A lysine on a strand of the target, V-type ATP synthase subunit F from the TACK group, sits at the centre of this site, offering a nanobody both a positive charge and a hydrocarbon stem to lean on.

Target: MRCMSERGSIASSPIAVTDDEILALAFEMIGISSKVLKGRSALIKFFRENENELPHVVFVNERVAEEISDYREDLLRRGKNKPIFAIVPDMEGSRGVRLRELSSLLARALGSEELRF

Starting nanobody: EVQLVESGGGVVQPGGSLRLSCAASGFPISLYDMAWYRQAAGIERELIASIWNPRNINYVDSVKGRFTISRDNSENTMYLQMNSLRAEDTGLYYCAREGSSSGDFDYWGQGTLVTVSS

All structures and binding changes here come from computer prediction, not lab measurement. Numbering runs sequentially along each chain, without an antibody scheme.

That lysine, K35, starts out paired with binder E98 and touching binder W52. Nearby, binder L31 and S100 make backbone hydrogen bonds to target V36 and K38. Each mutant is built on the best design so far, the template.

## Mutant 1

Binding-wise, the W52->H + S100->D variant is predicted to be impaired. In CDR2, W52 rests against target I15, S34 and K35, a surface the smaller histidine may cover poorly. The mutant has no reliable pose, and either mutation could be responsible.

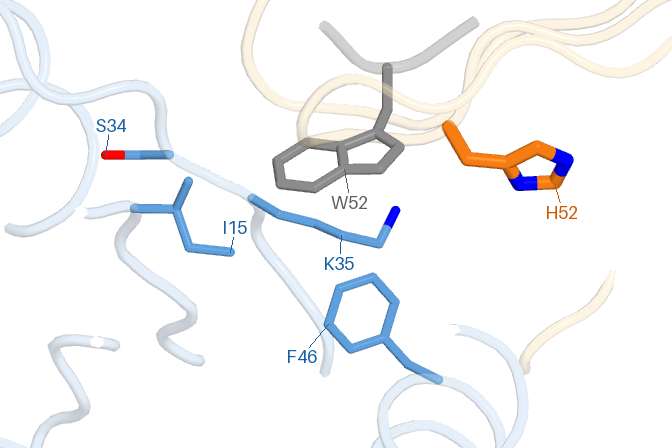
W52->H, with the old side chain gray, the new one orange, and target I15, S34, K35 and F46 blue. Throughout, dashed lines are the polar contacts of just the one model drawn; some don't hold up in repeat predictions, and the text doesn't count them.

## Mutant 2

Owing to R55->K + S101->R, the modelled complex weakens. Binder R55 hydrogen-bonds to the backbone of target S13, which lysine may not reproduce, while R101 would bring positive charge near target K38. Without a dependable pose, both explanations are guesses.

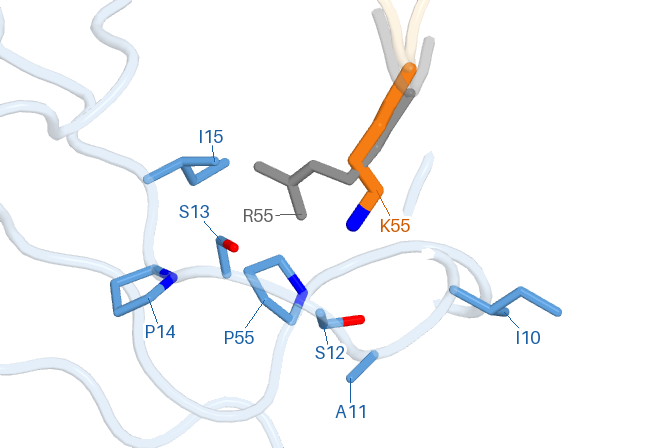
R55->K beside target S12, S13, P14 and I15.

## Mutant 3

One would expect D33->E + S100->R to bind more weakly than the template. Binder D33 only grazes target K35, and S100 holds the backbone of target K38. Arginine might be repelled by that lysine, though the mutant's placement is uncertain.

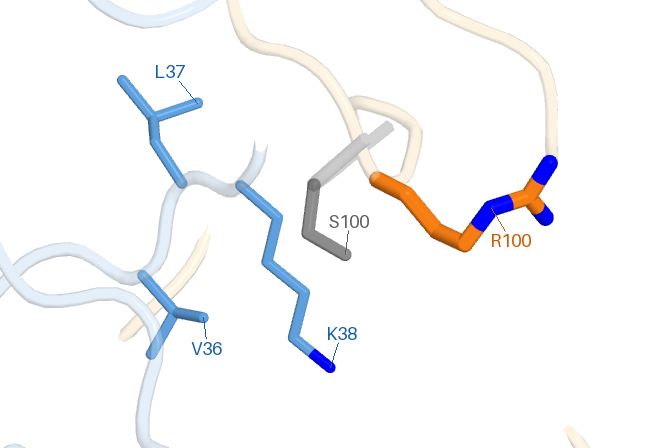
S100->R overlaid on the template's pose, with target V36, L37 and K38.

## Mutant 4

Here Y32->T + S100->I lowers predicted binding. In CDR1, Y32 hydrogen-bonds to target E21 and lies against V36. Threonine is probably too short to do both, but no clear pose emerges, and the isoleucine may contribute.

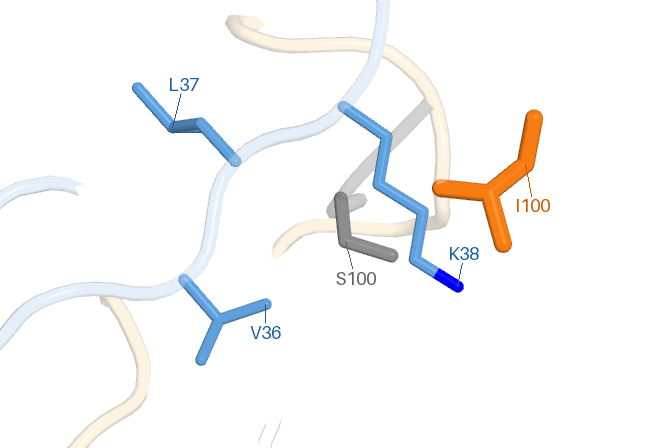
S100->I overlaid on the template's pose, with target V36, L37 and K38.

## Mutant 5

W52->R + R55->L on the target: probable improvement, and a large one. The nanobody shifts, and position 55 trades its bond to target S13 for packing against helix residues F46 and N50. Leucine plausibly suits that aromatic surface.

R52 keeps no stable contact, while binder P54 now meets target I15 and S33, taking over part of the tryptophan's former patch. Both mutations enter the template.

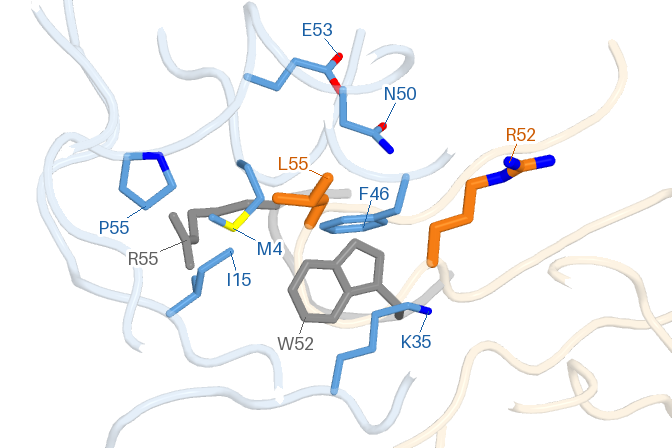
W52->R + R55->L among target I15, K35, F46 and N50.

## Mutant 6

Following P28->N, the complex shows severely impaired binding in the prediction. In CDR1, P28 sits against target helix residues E21 and L25, whereas the mutant finds no convincing pose. Flexible, polar asparagine probably sacrifices both nonpolar contact and proline's hold on the loop's shape.

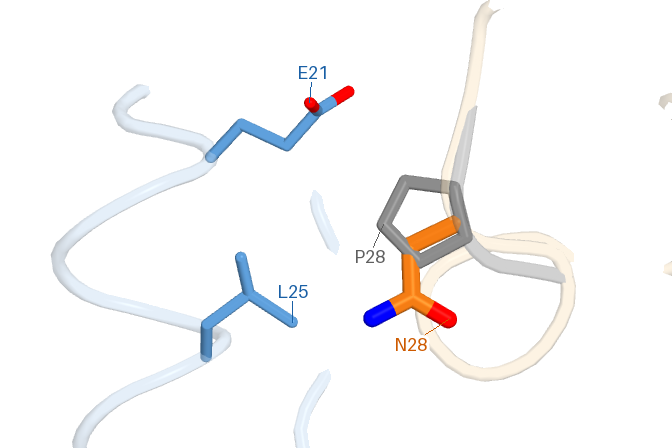
P28->N overlaid on the template's pose, with target E21 and L25.

## Mutant 7

Binding-wise, P28->N + P54->M is predicted to be greatly impaired. Binder P54 normally nestles against target I15, S33 and K35, and with both prolines gone the docking is unresolved. Since P28->N is already very damaging alone, this says little about methionine.

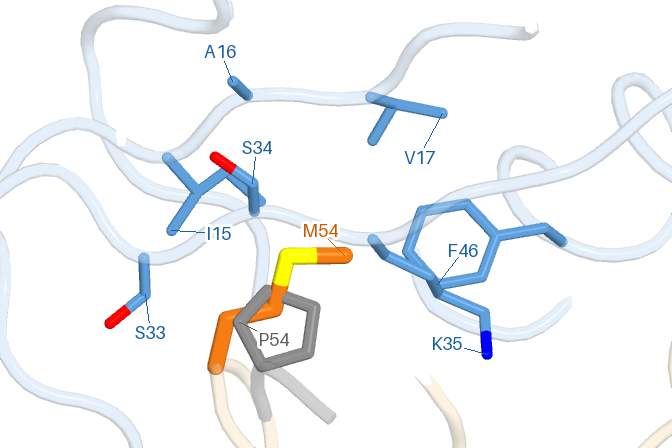
P54->M near target I15, S33, K35 and F46.

## Mutant 8

Owing to S102->T, the modelled complex strengthens. Serine and threonine alike only brush target A42 from CDR3, so the contacts don't explain the gain. The branched side chain might steady the loop. T102 joins the template.

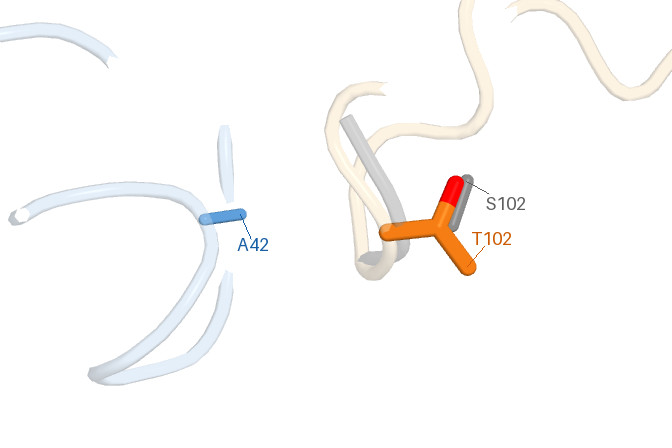
S102->T next to target A42.

## Mutant 9

One would expect P28->L + D104->T to bind far more weakly than the template. Besides losing the proline against target E21 and L25, the binder gives up the salt bridge from D104 to target K45, which neutral threonine cannot replace. No trustworthy pose remains, and the two costs can't be separated.

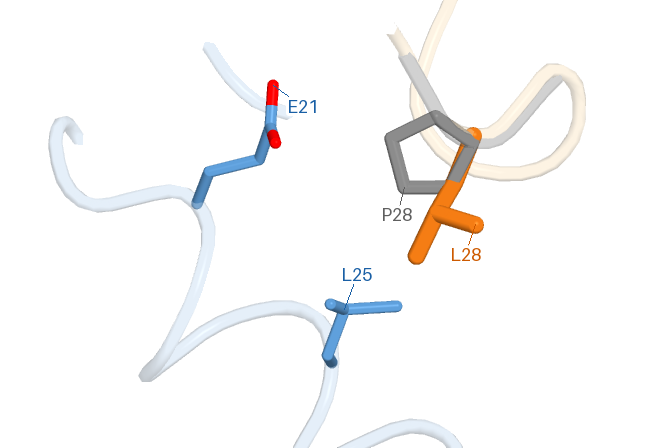
P28->L overlaid on the template's pose, with target E21 and L25.

## Mutant 10

Here D33->Q + S100->L sharply lowers computed binding. In the current template, D33 forms a salt bridge with target K35, and S100 touches target V36 while bonding to the K38 backbone. Glutamine removes the charge and leucine may crowd the backbone pairing, either of which could explain the unsettled pose.

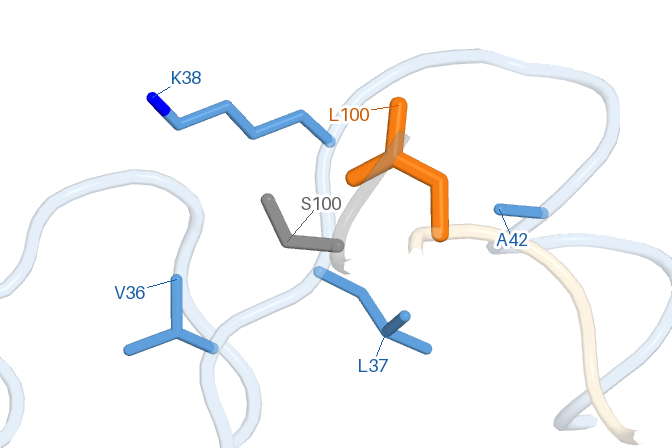
S100->L overlaid on the template's pose, with target V36, L37, K38 and A42.

## Mutant 11

L55->R on the target: probable impairment, by a wide margin. Restoring arginine removes the leucine that lies against target F46 and N50, and the nanobody no longer docks convincingly. This single reversion suggests that L55 matters to mutant 5's gain, though it leaves the contribution of R52 open.

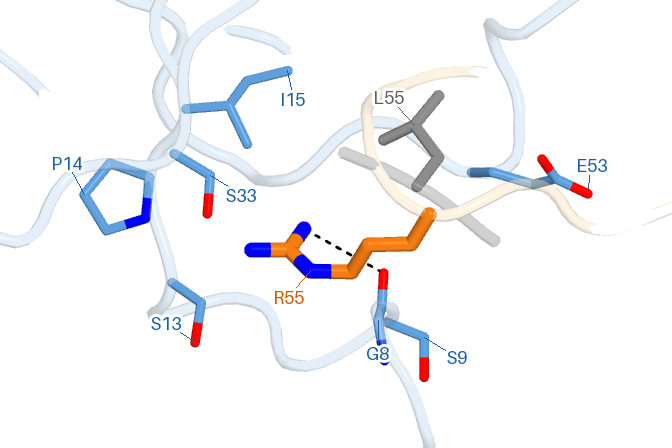
L55->R with target S13, P14, I15, S33 and E53.

## Mutant 12

Following L31->K + D33->Y, the complex shows much poorer predicted binding. Binder L31 tucks among target A24, L25, E28, S34 and V36, between helix and strand. Lysine would put a charge in that largely nonpolar niche, while tyrosine forfeits the bridge to target K35. The mutant can't be placed reliably.

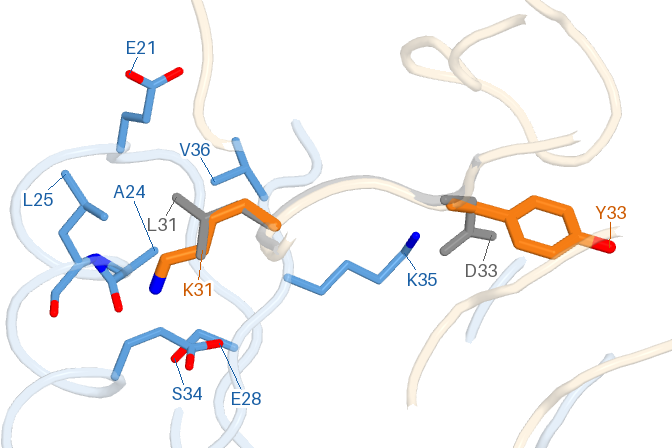
L31->K + D33->Y overlaid on the template's pose, with target A24, L25, E28, K35 and V36.

## Mutant 13

Binding-wise, L55->N + T102->W is computed to be heavily impaired. Asparagine is close to leucine in size but polar, so it probably suits target F46 less well. Tryptophan also adds considerable bulk near target A42, and no firm pose distinguishes these effects.

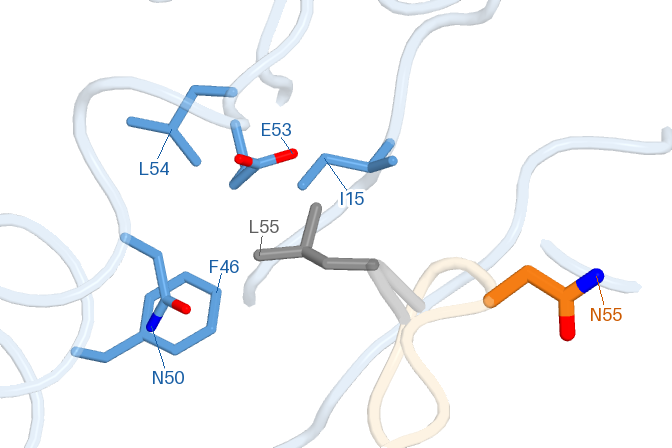
L55->N overlaid on the template's pose, with target F46, N50, E53 and L54.

## Mutant 14

Owing to L31->H + P54->L, the modelled complex weakens greatly. Histidine brings a polar ring to the niche binder L31 fills, and leucine replaces the rigid proline against target I15 and S33. Either might spoil the fit, but the new contacts are uncertain.

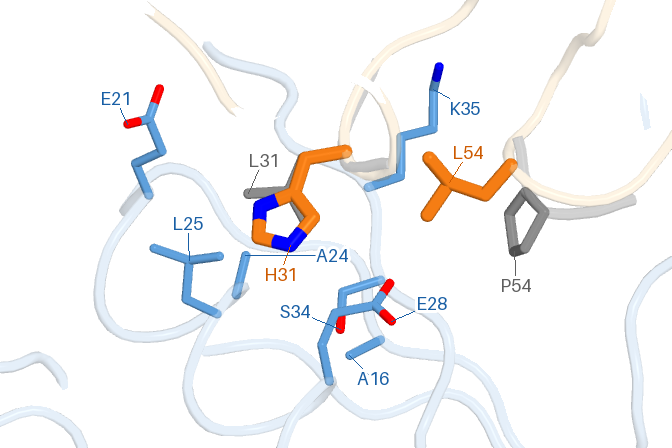
L31->H + P54->L overlaid on the template's pose, with target A24, L25, E28, S34 and K35.

## Mutant 15

One would expect D33->W + G103->Y to bind much less tightly than the template. Target K35 loses its aspartate partner, and a large ring replaces a glycine that skims target A42 and K45. With no credible pose, lost charge and crowding both remain plausible.

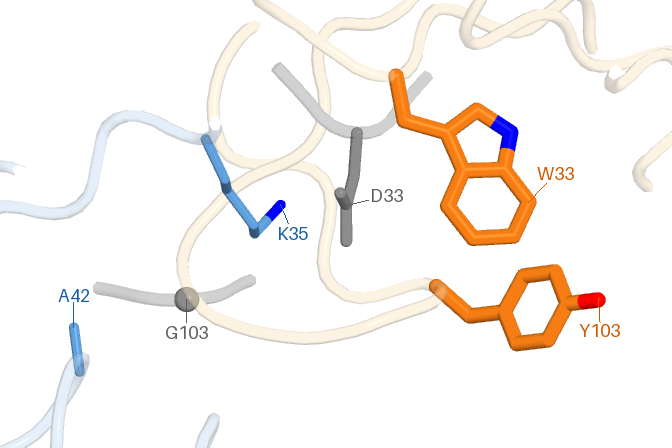
D33->W + G103->Y with target K35 and A42.

## Mutant 16

Here D33->W alone lowers predicted binding steeply. Even with binder G103 intact, replacing the acid that pairs with target K35 leaves the docking undefined. This mutation is therefore enough for a large loss without the previous mutant's tyrosine.

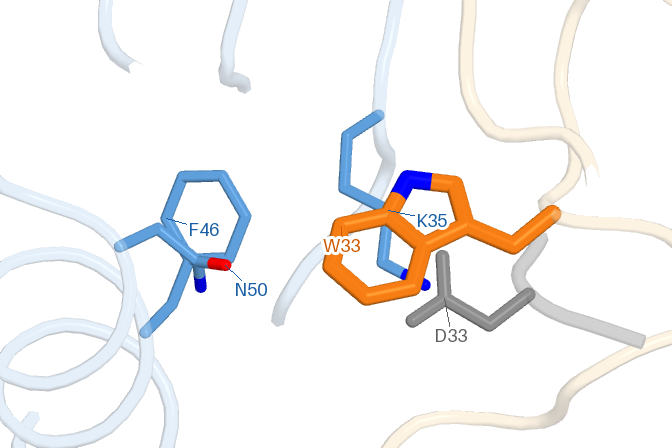
D33->W near target K35, F46 and N50.

## Mutant 17

S30->R + G103->I on the target: probable impairment, and a severe one. Both original residues make only glancing contact, whereas R30 forms a salt bridge with target E28 and I103 presses on target K45.

Elsewhere, however, binder E98 loses its bridge to target K35, and S100 its packing on target V36. The new contacts seem to come at the expense of more valuable ones.

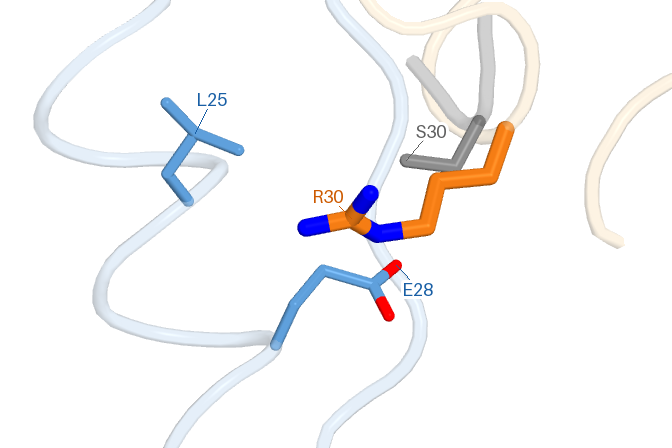
S30->R beside target L25 and E28.

## Mutant 18

Following D33->R, the complex is expected to show strongly impaired binding. A positive side chain replaces the negative partner of target K35, and no reliable pose survives. Repulsion is likely, although the loss with neutral tryptophan suggests it isn't the whole explanation.

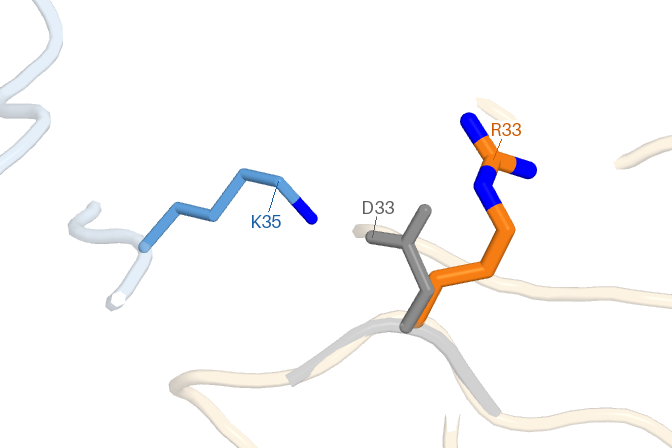
D33->R overlaid on the template's pose, with target K35.

## Mutant 19

Binding-wise, S30->N + S101->D is predicted to be improved. Two serines that hardly reach the target give way to N30, which hydrogen-bonds to target E28, and D101, which rests against target K38. The acid may also benefit from that lysine's charge, though no salt bridge is seen. Neither mutation can claim the gain alone, and both are kept.

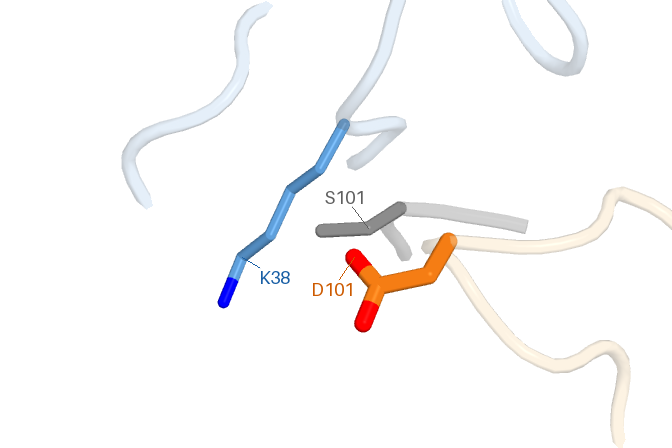
S101->D beside target K38.

## What this target wants

The best design overall is mutant 19: EVQLVESGGGVVQPGGSLRLSCAASGFPINLYDMAWYRQAAGIERELIASIRNPLNINYVDSVKGRFTISRDNSENTMYLQMNSLRAEDTGLYYCAREGSDTGDFDYWGQGTLVTVSS

It carries S30->N + W52->R + R55->L + S101->D + S102->T. It is predicted to bind far better than the start, with moderate confidence in the modelled interface.

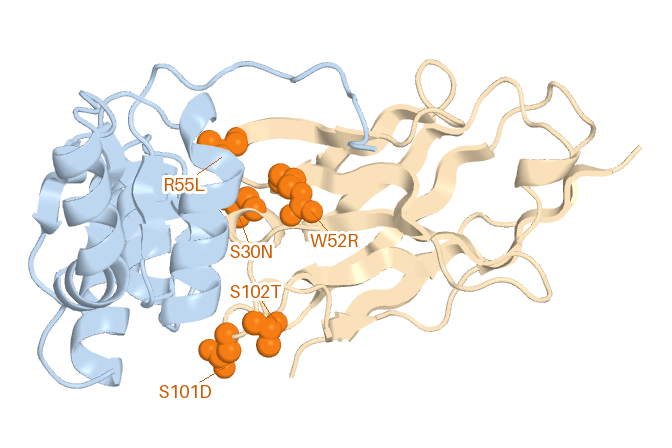
The final complex, with the target pale blue, the binder pale orange and side chains that differ from the start as orange spheres.

The predictions favor acids facing the target's lysines: binder D33 and E98 at K35, D104 at K45, and perhaps D101 near K38. They also favor compact nonpolar residues, with binder P28 on target E21 and L25, L31 between helix and strand, P54 on target I15, and L55 against target F46, N50 and L54. Single mutations support P28, D33 and L55, as well as T102, while the rest depends on paired mutations or contacts alone.

Around this core, the favored design keeps hydrogen bonds from binder N30, Y32 and N56 to target E28, E21 and E53, respectively. Binder L31, N53 and S100 grip the target's backbone along the stretch from S34 to K38.

The predictions argue against removing the acid at binder position 33, replacing P28, or putting polar or charged residues at 55 and probably 31. Bulk at 100 and 103 also looks risky, though it appears only in double mutants. Above all, avoid adding a contact at the rim if it costs target K35 one of its acidic partners.